The target is an HPt domain-containing protein from Microlunatus. The site is a largely helical surface where leucines and other nonpolar side chains lie among small polar and charged ones.

Target sequence: MPEVHGRNTAAEKELRALCSALHLDAPVVRRFIGDYLRLLQFRLDRIDRDLSNGDVPAAAVGLLSLATSSSMLGATDVAEAADQLRRQAAAGDLAAVAEGLSALVQRAHAAELRLVRMESVETWGARPGHTAPGCTA

Starting binder, 68 residues: SKKKKIKKIAKKLQKKLDKAVNNPKAIIEALKEALDEMKGESKADRNKGFLYLVAFLLEGPKAVDKLQ

Here is the predicted structure of the unmutated complex.
């Protein structure tokens, strides 16, 4: 088992803040996080293909969707990167698009690590057999 | 049908979110408005409505057809 008691406190605080901001229960927010994570690589791959095919309108739809959902989850650096790439693609700046896509993927992977920790927060104090009782803020 | 109504609400929501990108307060307010429009909100109905809207936002309008 990983030694994550102190780090669980930070992930617990982040999850609690998100639940409060969205006015939703933790299981629902964790489900949102899980769906975002499950689809993240597929969404990035589709954006990459749409840009490579020169289909700027399709890429813009995917980028706006990624920016919005990332913003809802507090991943503002992903949202900013996606929105900037959307604008660069609309301007036709191919060099900026290549670099923007690389930056987006890097920020998405960093956000993925944070979100995995938030999704892994169990209901505080309810998990049977768990040896790490750090479920309180 | 309920799925057709949800898709219409989600389309309206998407237009609002396109204007509110990178603004979490505006995003949350738009979500609250969409959930209120669904009517019949118990807490369980609110949670289910939110998951439908999220599926629409993440995967597009056909994703709603997969939810129960």
């Amino acid at each position: 088992m990983p030694e994550v008691h102190g780090r669980n406190t930070a992930a617990e605080k982040e999850l609690r803040a998100l639940c409060s901001a969205l006015h939703l229960d933790a299981p629902v927010v964790r489900r949102f996080i899980g769906d975002y994570l499950r689809l993240l690589q597929f969404r990035l791959d589709r954006i990459d293909r749409d840009l490579s095919n020169g289909d700027v309108p399709a890429a813009a739809v995917g980028l706006l969707s990624l920016a919005t959902s990332s913003s809802m989850l507090g991943a503002t650096d992903v949202a900013e990167a996606a929105d900037q790439l959307r604008r660069q693609a609309a301007a036709g700046d191919l060099a900026a698009v290549a670099e923007g896509l690389s930056a987006l993927v890097q920020r998405a992977h960093a956000a993925e690590l944070r979100l995995v920790r938030m999704e892994s927060v169990e209901t505080w104090g309810a998990r049977p057999g768990h040896t790490a009782p750090g479920c309180t803020a | 049908s309920k799925k057709k109504k949800i898709k219409k609400i989600a389309k309206k929501l998407q237009k609002k979110l396109d204007k509110a990108v990178n603004n979490p307060k505006a995003i949350i307010e738009a979500l609250k408005e969409a959930l209120d429009e669904m009517k019949g909100e118990s807490k369980a109905d609110r949670n289910k409505g939110f998951l439908y809207l999220v599926a629409f936002l993440l995967e597009g309008p056909k994703a709603v057809d997969k939810l129960q």

None of these binders has been made or assayed, so every structure and outcome here is a prediction. Substitutions always refer to the binder, and each variant is compared with the working design, the best so far.

The first variant combines p.Gln14Leu in helix 1 with p.Glu29Lys in helix 2, where neither original residue holds a steady target contact. It ranks far better and becomes the working design. Leu14 now rests against target Leu64, and binder Asp18 gains a salt bridge to target Arg86, while Lys29 makes no lasting contact. Pairing two leucines plausibly buries more nonpolar surface, though the charge reversal may also contribute.

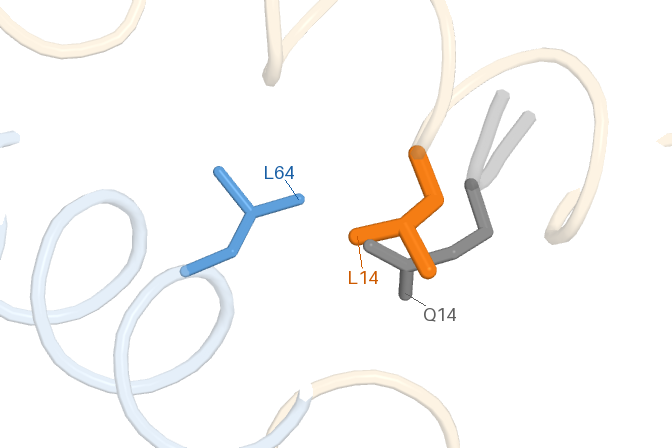
Close-up of p.Gln14Leu beside target Leu64, with the old side chain gray, the new one orange and target residues blue. These views use one predicted model apiece and draw its polar contacts as dashes; the text goes by what most predictions agree on, which may be fewer bonds.

Next, p.Pro24Asn replaces a helix 2 proline that grazes target Ser71, and p.Leu58Glu replaces a helix 3 leucine lying against target Phe32, Asp35, Tyr36 and Leu39. The pair ranks far worse, with no reliable placement on the target. A carboxylate probably suits this partly nonpolar patch poorly, especially beside target Asp35.

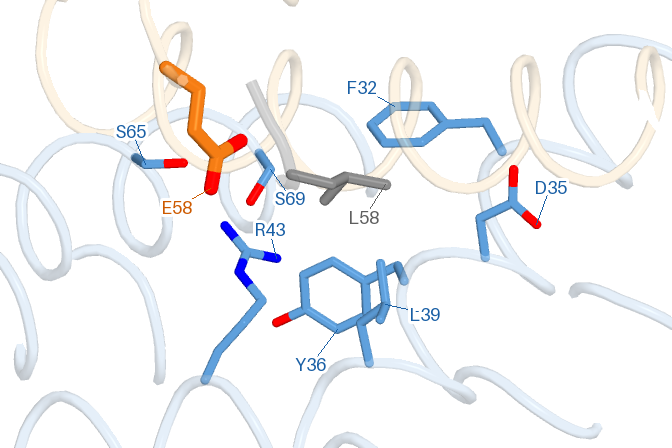
Position of p.Leu58Glu near target Phe32, Asp35, Tyr36 and Leu39, with the variant laid onto the earlier pose.

Binder Leu17 leans on target Thr68, and binder Lys32 just brushes target Ala21 and Leu22. With p.Leu17Phe and p.Lys32Tyr, the modelled interaction gets far weaker. Phe17 lies against target Leu64 and Ser65 instead, and Tyr32 meets target Leu22, which binder Phe50 no longer reaches. The added rings may disturb the fit between the helices.

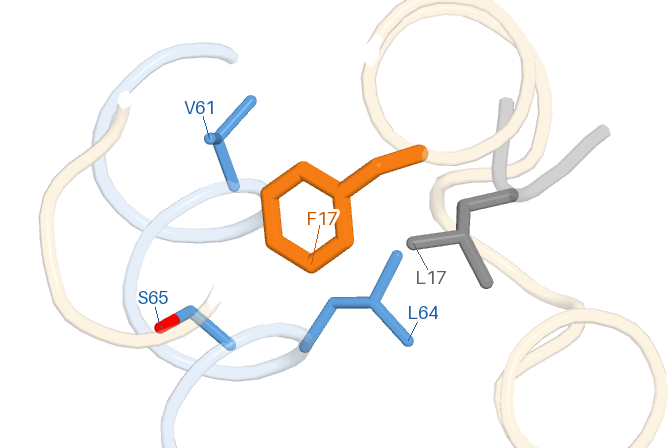
View of p.Leu17Phe with target Val61, Leu64 and Ser65, the old binder laid onto the new pose.

The substitutions p.Lys2Glu in helix 1 and p.Lys62Glu in helix 4 alter lysines with no persistent target contact. This variant ranks better, and both are carried forward. Neither glutamate engages the target, so contacts do not explain the gain; reducing the binder's considerable positive charge is one possible cause.

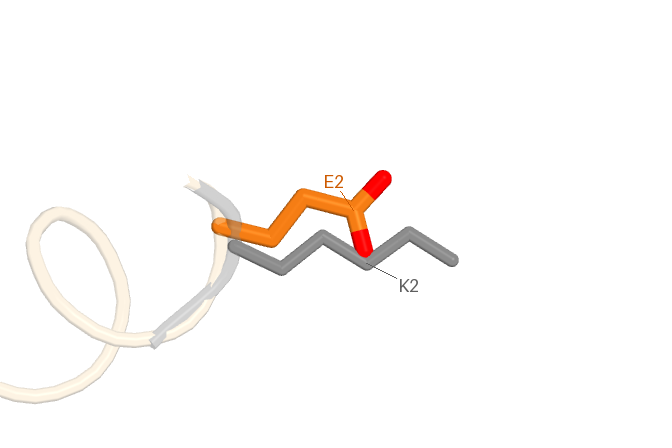
Close-up of p.Lys2Glu, with no target residue near enough to draw.

In the following variant, p.Leu35Trp changes a helix 2 residue touching target Leu22. Alongside it, p.Leu57Thr changes a helix 3 residue that contacts target Ser65 and Ser69, with a backbone hydrogen bond to the former. The result ranks far worse and cannot be positioned with confidence. Tryptophan may be too bulky, or the short, branched threonine may cover the serines poorly.

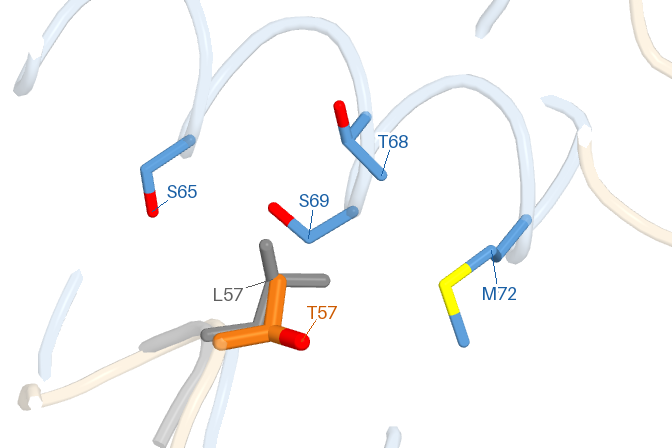
The p.Leu57Thr substitution with target Ser65, Thr68, Ser69 and Met72.

Binder Asp18 touches target Leu64 and pairs with Arg86, while binder Val21, in a loop, sits against target Ala67, Thr68 and Asp83. Lengthening both, through p.Asp18Glu and p.Val21Leu, leaves the ranking about level, and neither is kept. Glu18 preserves the salt bridge, and Leu21 retains valine's partners while adding a backbone hydrogen bond to target Ser71. This edge of the site seems to have room for slightly longer side chains.

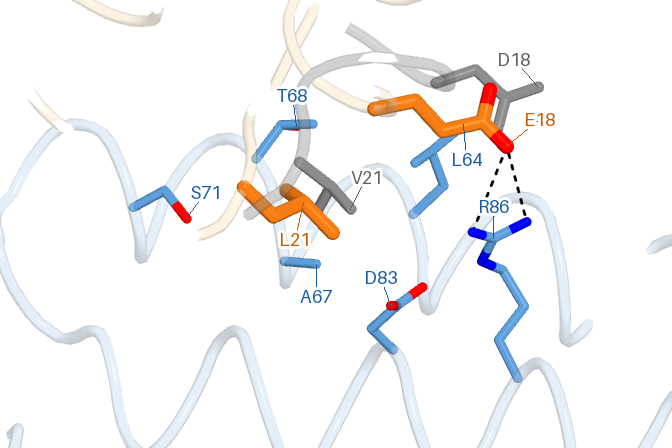
View of p.Val21Leu and p.Asp18Glu with target Leu64, Ala67, Thr68, Ser71, Asp83 and Arg86.

Another variant joins p.Lys32Tyr, beside target Leu22, to p.Asn47Phe in helix 3. The asparagine hydrogen-bonds to target Asp25, including its backbone, and touches target Val28. It ranks far worse, and no dependable pose emerges. Phenylalanine's side chain cannot supply those bonds, but Tyr32 has now appeared in two large setbacks and could also be responsible.

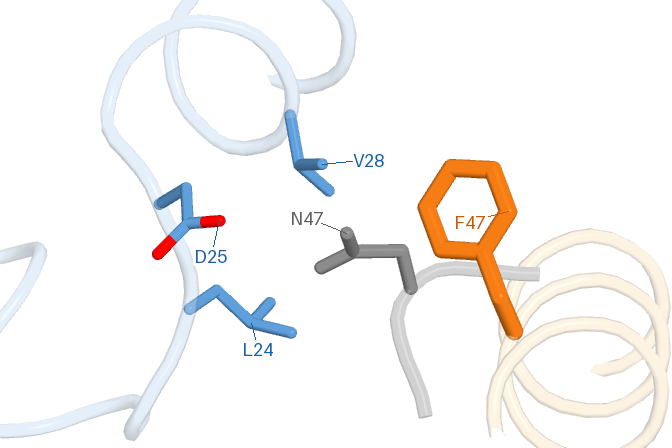
Close-up of p.Asn47Phe near target Leu24, Asp25 and Val28.

With p.Lys5Leu in helix 1 and p.Ala44Ile in a loop, two residues lacking regular target contacts become more hydrophobic. The variant is expected to be a stronger binder and takes over as the working design. Neither new residue settles on the target, and binder Lys43 actually loses its contacts with target His23, Leu24 and Asp25. The cause is unclear and may lie within the binder itself.

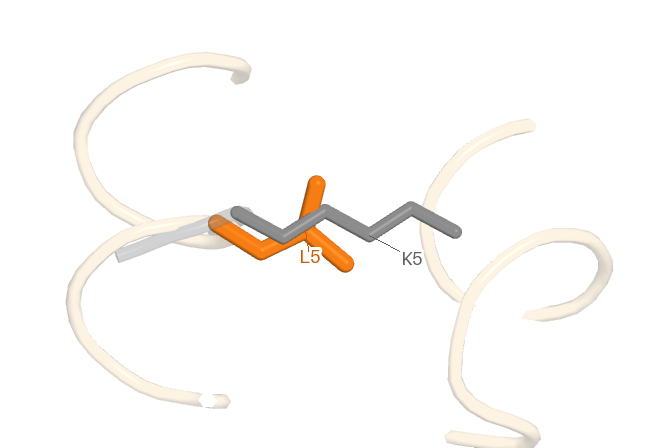
The p.Lys5Leu substitution, with no target residue within drawing range.

The pair p.Leu14Phe and p.Leu35Ala changes leucines that meet target Leu64 and Leu22, respectively. Here the modelled interaction becomes much weaker. Phe14 still touches target Leu64, but Ala35 no longer reaches the target. A gap beside target Leu22 is a likely cost, although the larger ring at position 14 could share the blame.

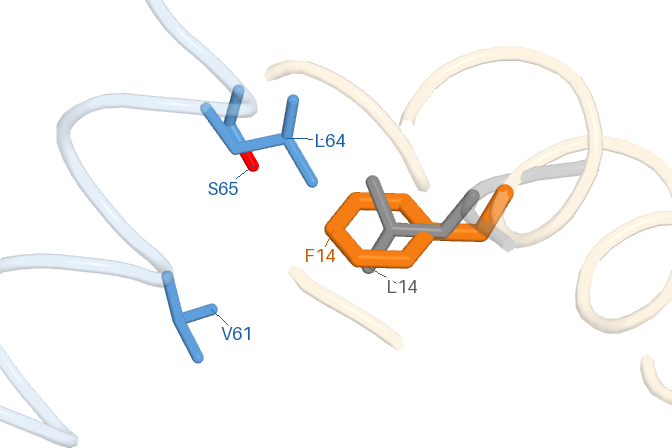
View of p.Leu14Phe with target Val61, Leu64 and Ser65.

Then p.Asp18Gly removes the side chain that meets target Leu64 and Arg86, while p.Ile27Met alters a helix 2 residue resting on target Thr68 and Met72. The ranking hardly moves, and the working design stands. Gly18 only skims the surface, and Met27 contacts target Leu18, Ser71 and Met72. Either the salt bridge matters little or the new packing, together with fresh hydrogen bonds from binder Asn22 to target Ser71, offsets its loss.

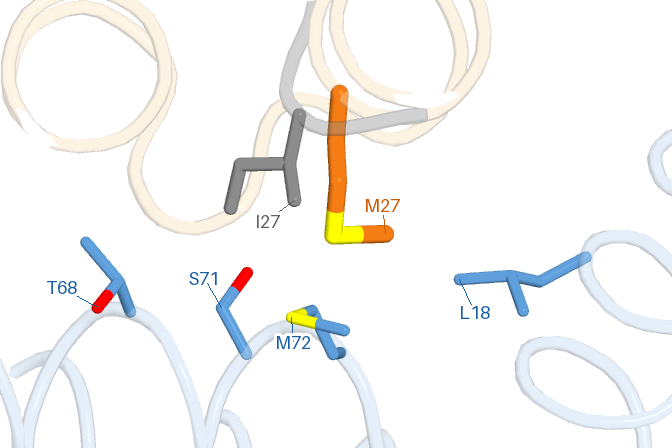
Close-up of p.Ile27Met among target Leu18, Thr68, Ser71 and Met72.

A further variant carries p.Asp18Glu, at the partner of target Leu64 and Arg86, and p.Leu58Tyr, where leucine lies against target Asp35, Tyr36 and Leu39. It ranks worse. Tyr58 reaches additional target residues, Phe32, Arg43 and Ser69, and hydrogen-bonds to the Phe32 backbone, but Glu18 forms no salt bridge and binder Leu14 leaves target Leu64. Since Glu18 is tolerated in its earlier pairing, the ring may be shifting the binder.

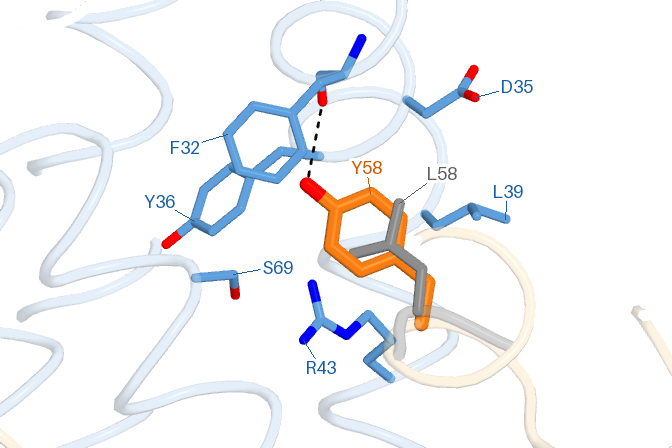
The p.Leu58Tyr substitution with target Phe32, Asp35, Tyr36, Leu39, Arg43 and Ser69.

In helix 3, binder Asn47 hydrogen-bonds to target Asp25, and binder Phe50 nestles among target Leu18, Leu22, Leu24, Val28, Phe32 and Met72. Introducing p.Asn47Val and p.Phe50Trp gives a weaker modelled interaction. Trp50 keeps all those neighbours, whereas Val47 touches only target Val28. The missing hydrogen bonds are a likely cause, though tryptophan may also crowd the pocket.

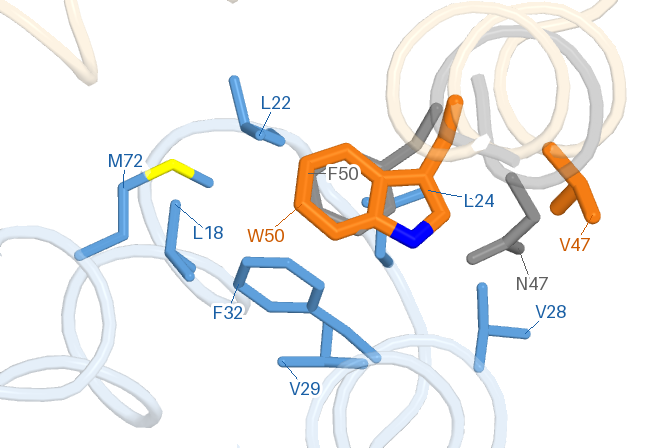
View of p.Phe50Trp and p.Asn47Val with target Leu18, Leu22, Leu24, Val28, Phe32 and Met72.

Next come p.Val21Thr, where valine touches target Leu64, Thr68 and Asp83, and p.Leu35Val, where leucine meets target Leu22. The variant ranks about the same and is not adopted. Thr21 has no consistent contact, Val35 scarcely reaches target Leu22, and binder Leu14 loses target Leu64. These contacts therefore appear less than essential, and valine may retain enough bulk at position 35 to support the binder's own packing.

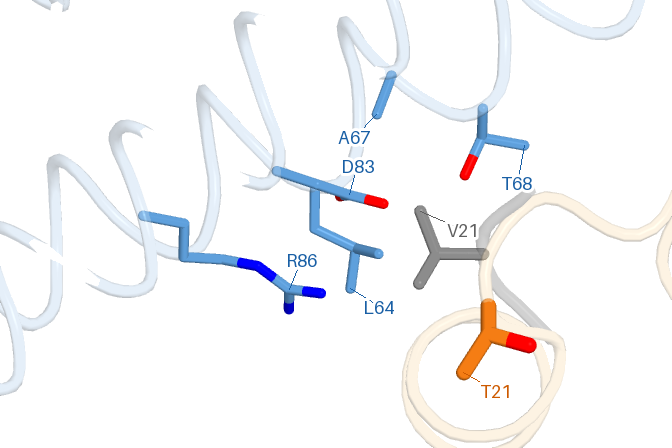
Close-up of p.Val21Thr near target Leu64, Ala67, Thr68, Asp83 and Arg86.

The loop substitution p.Asn22Tyr replaces a residue hydrogen-bonded to target Asp83, and p.Phe50Leu replaces the ring in the nonpolar pocket around target Leu22 and Phe32. This is expected to be a far weaker binder. Tyr22 rests on target Ala79, while Leu50 retains only target Leu24 and Val28. An underfilled pocket seems the likelier cause, because the Asp83 bond also disappears in variants that rank level.

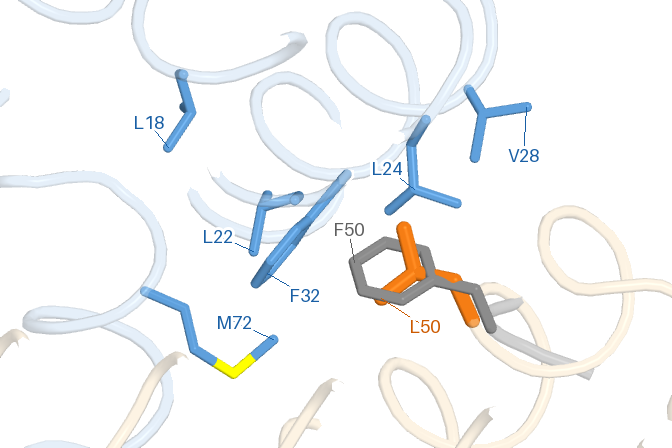
The p.Phe50Leu substitution among target Leu18, Leu22, Leu24, Val28, Phe32 and Met72.

Back in helix 1, p.Leu17Met changes the residue on target Thr68, and p.Asp18Arg reverses the charge facing target Leu64 and Arg86. Together they rank worse. Met17 extends to target Met72, and Arg18 still touches target Leu64 but loses the salt bridge. Facing one arginine with another may cost more than simply removing the acid.

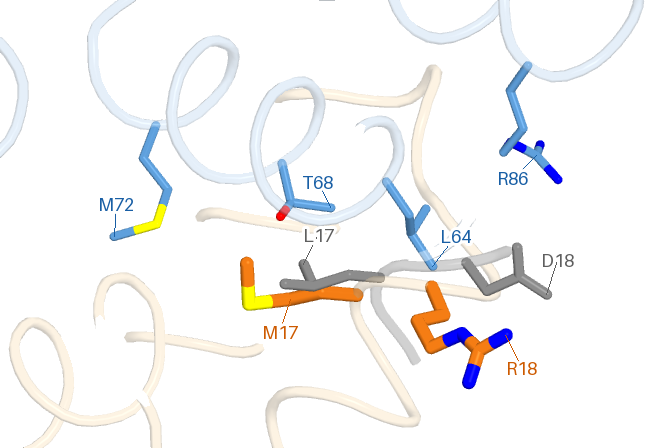
View of p.Leu17Met and p.Asp18Arg with target Leu64, Thr68, Met72 and Arg86.

Binder Ile27 covers target Thr68 and Met72, and binder Glu59 lies against target Leu39. With p.Ile27Lys and p.Glu59Gly, the predicted interaction weakens sharply. Lys27 forms a salt bridge with target Glu14 and a hydrogen bond to the target's Ser71 backbone, while Gly59 loses contact. The polar bonds probably fail to replace the nonpolar packing, and glycine may also loosen helix 3.

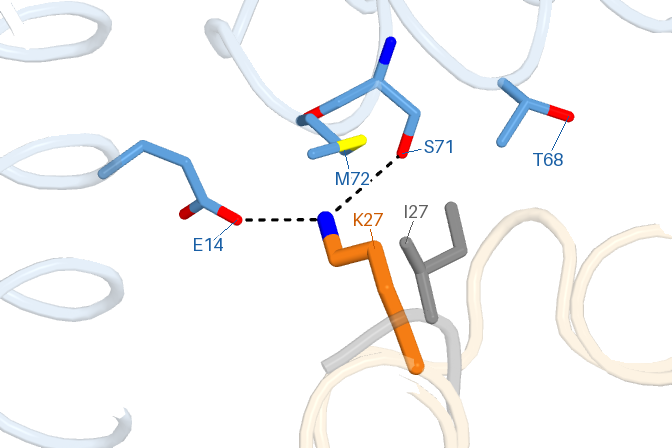
Close-up of p.Ile27Lys with target Glu14, Thr68, Ser71 and Met72.

The substitutions p.Leu57Ala and p.Leu58Ile change adjacent leucines, the first touching target Ser65 and Ser69, the second target Asp35, Tyr36 and Leu39. The variant ranks far worse. Both new residues make backbone hydrogen bonds to target Ser65, Ala57 still touches Ser69, and Ile58 adds target Phe32 and Arg43. However, binder Leu14, Val21 and Asn22 lose their usual partners, suggesting that the reshaped helix surface seats the binder differently.

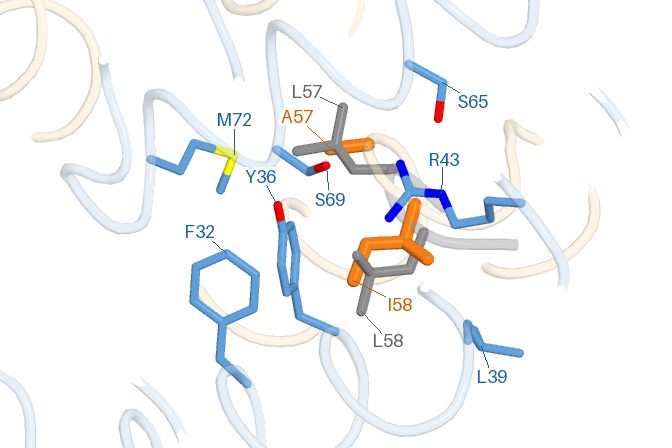
View of p.Leu58Ile and p.Leu57Ala with target Phe32, Tyr36, Leu39, Arg43, Ser65, Ser69 and Met72.

The best design overall carries p.Lys2Glu, p.Lys5Leu, p.Gln14Leu, p.Glu29Lys, p.Ala44Ile and p.Lys62Glu. It ranks far better than the start, and its interface is predicted with confidence. Of the six new residues, only Leu14 steadily touches the target.

Final sequence: SEKKLIKKIAKKLLKKLDKAVNNPKAIIKALKEALDEMKGESKIDRNKGFLYLVAFLLEGPEAVDKLQ

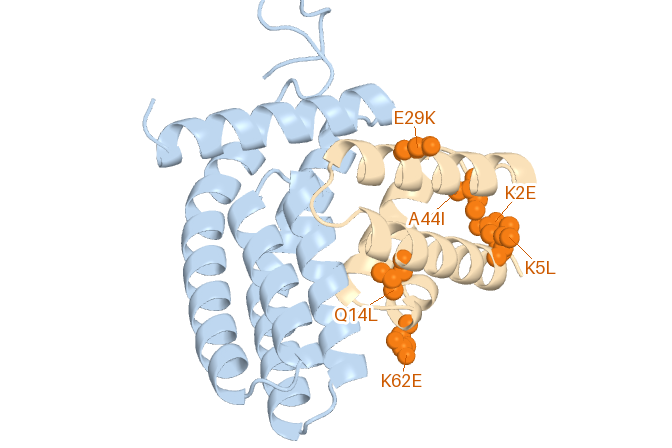
The whole final complex, with the target pale blue, the binder pale orange and side chains that differ from the start as orange spheres.

Because substitutions come in pairs, conclusions about single positions remain inferences. The predictions favor a nonpolar centre, with binder Phe50 filling the pocket of target Leu18, Leu22, Leu24, Val28, Phe32 and Met72, and binder Asn47 hydrogen-bonding to target Asp25 at its rim. Around it, they favor leucines at binder positions 14, 17, 57 and 58, facing target Leu64, Thr68, Ser65 and Leu39, respectively. Binder position 27 suits isoleucine or methionine against target Met72, and position 35 suits leucine or valine near target Leu22.

Binder positions 18 and 21 look more forgiving, though a positive charge opposite target Arg86 appears unwelcome. The predictions also argue against charges at binder positions 27 and 58, aromatic rings at 14, 17, 32, 35 and 58, and smaller side chains at 50 and 57. Extra contacts alone do not ensure a better rank, while positions away from the interface are worth exploring.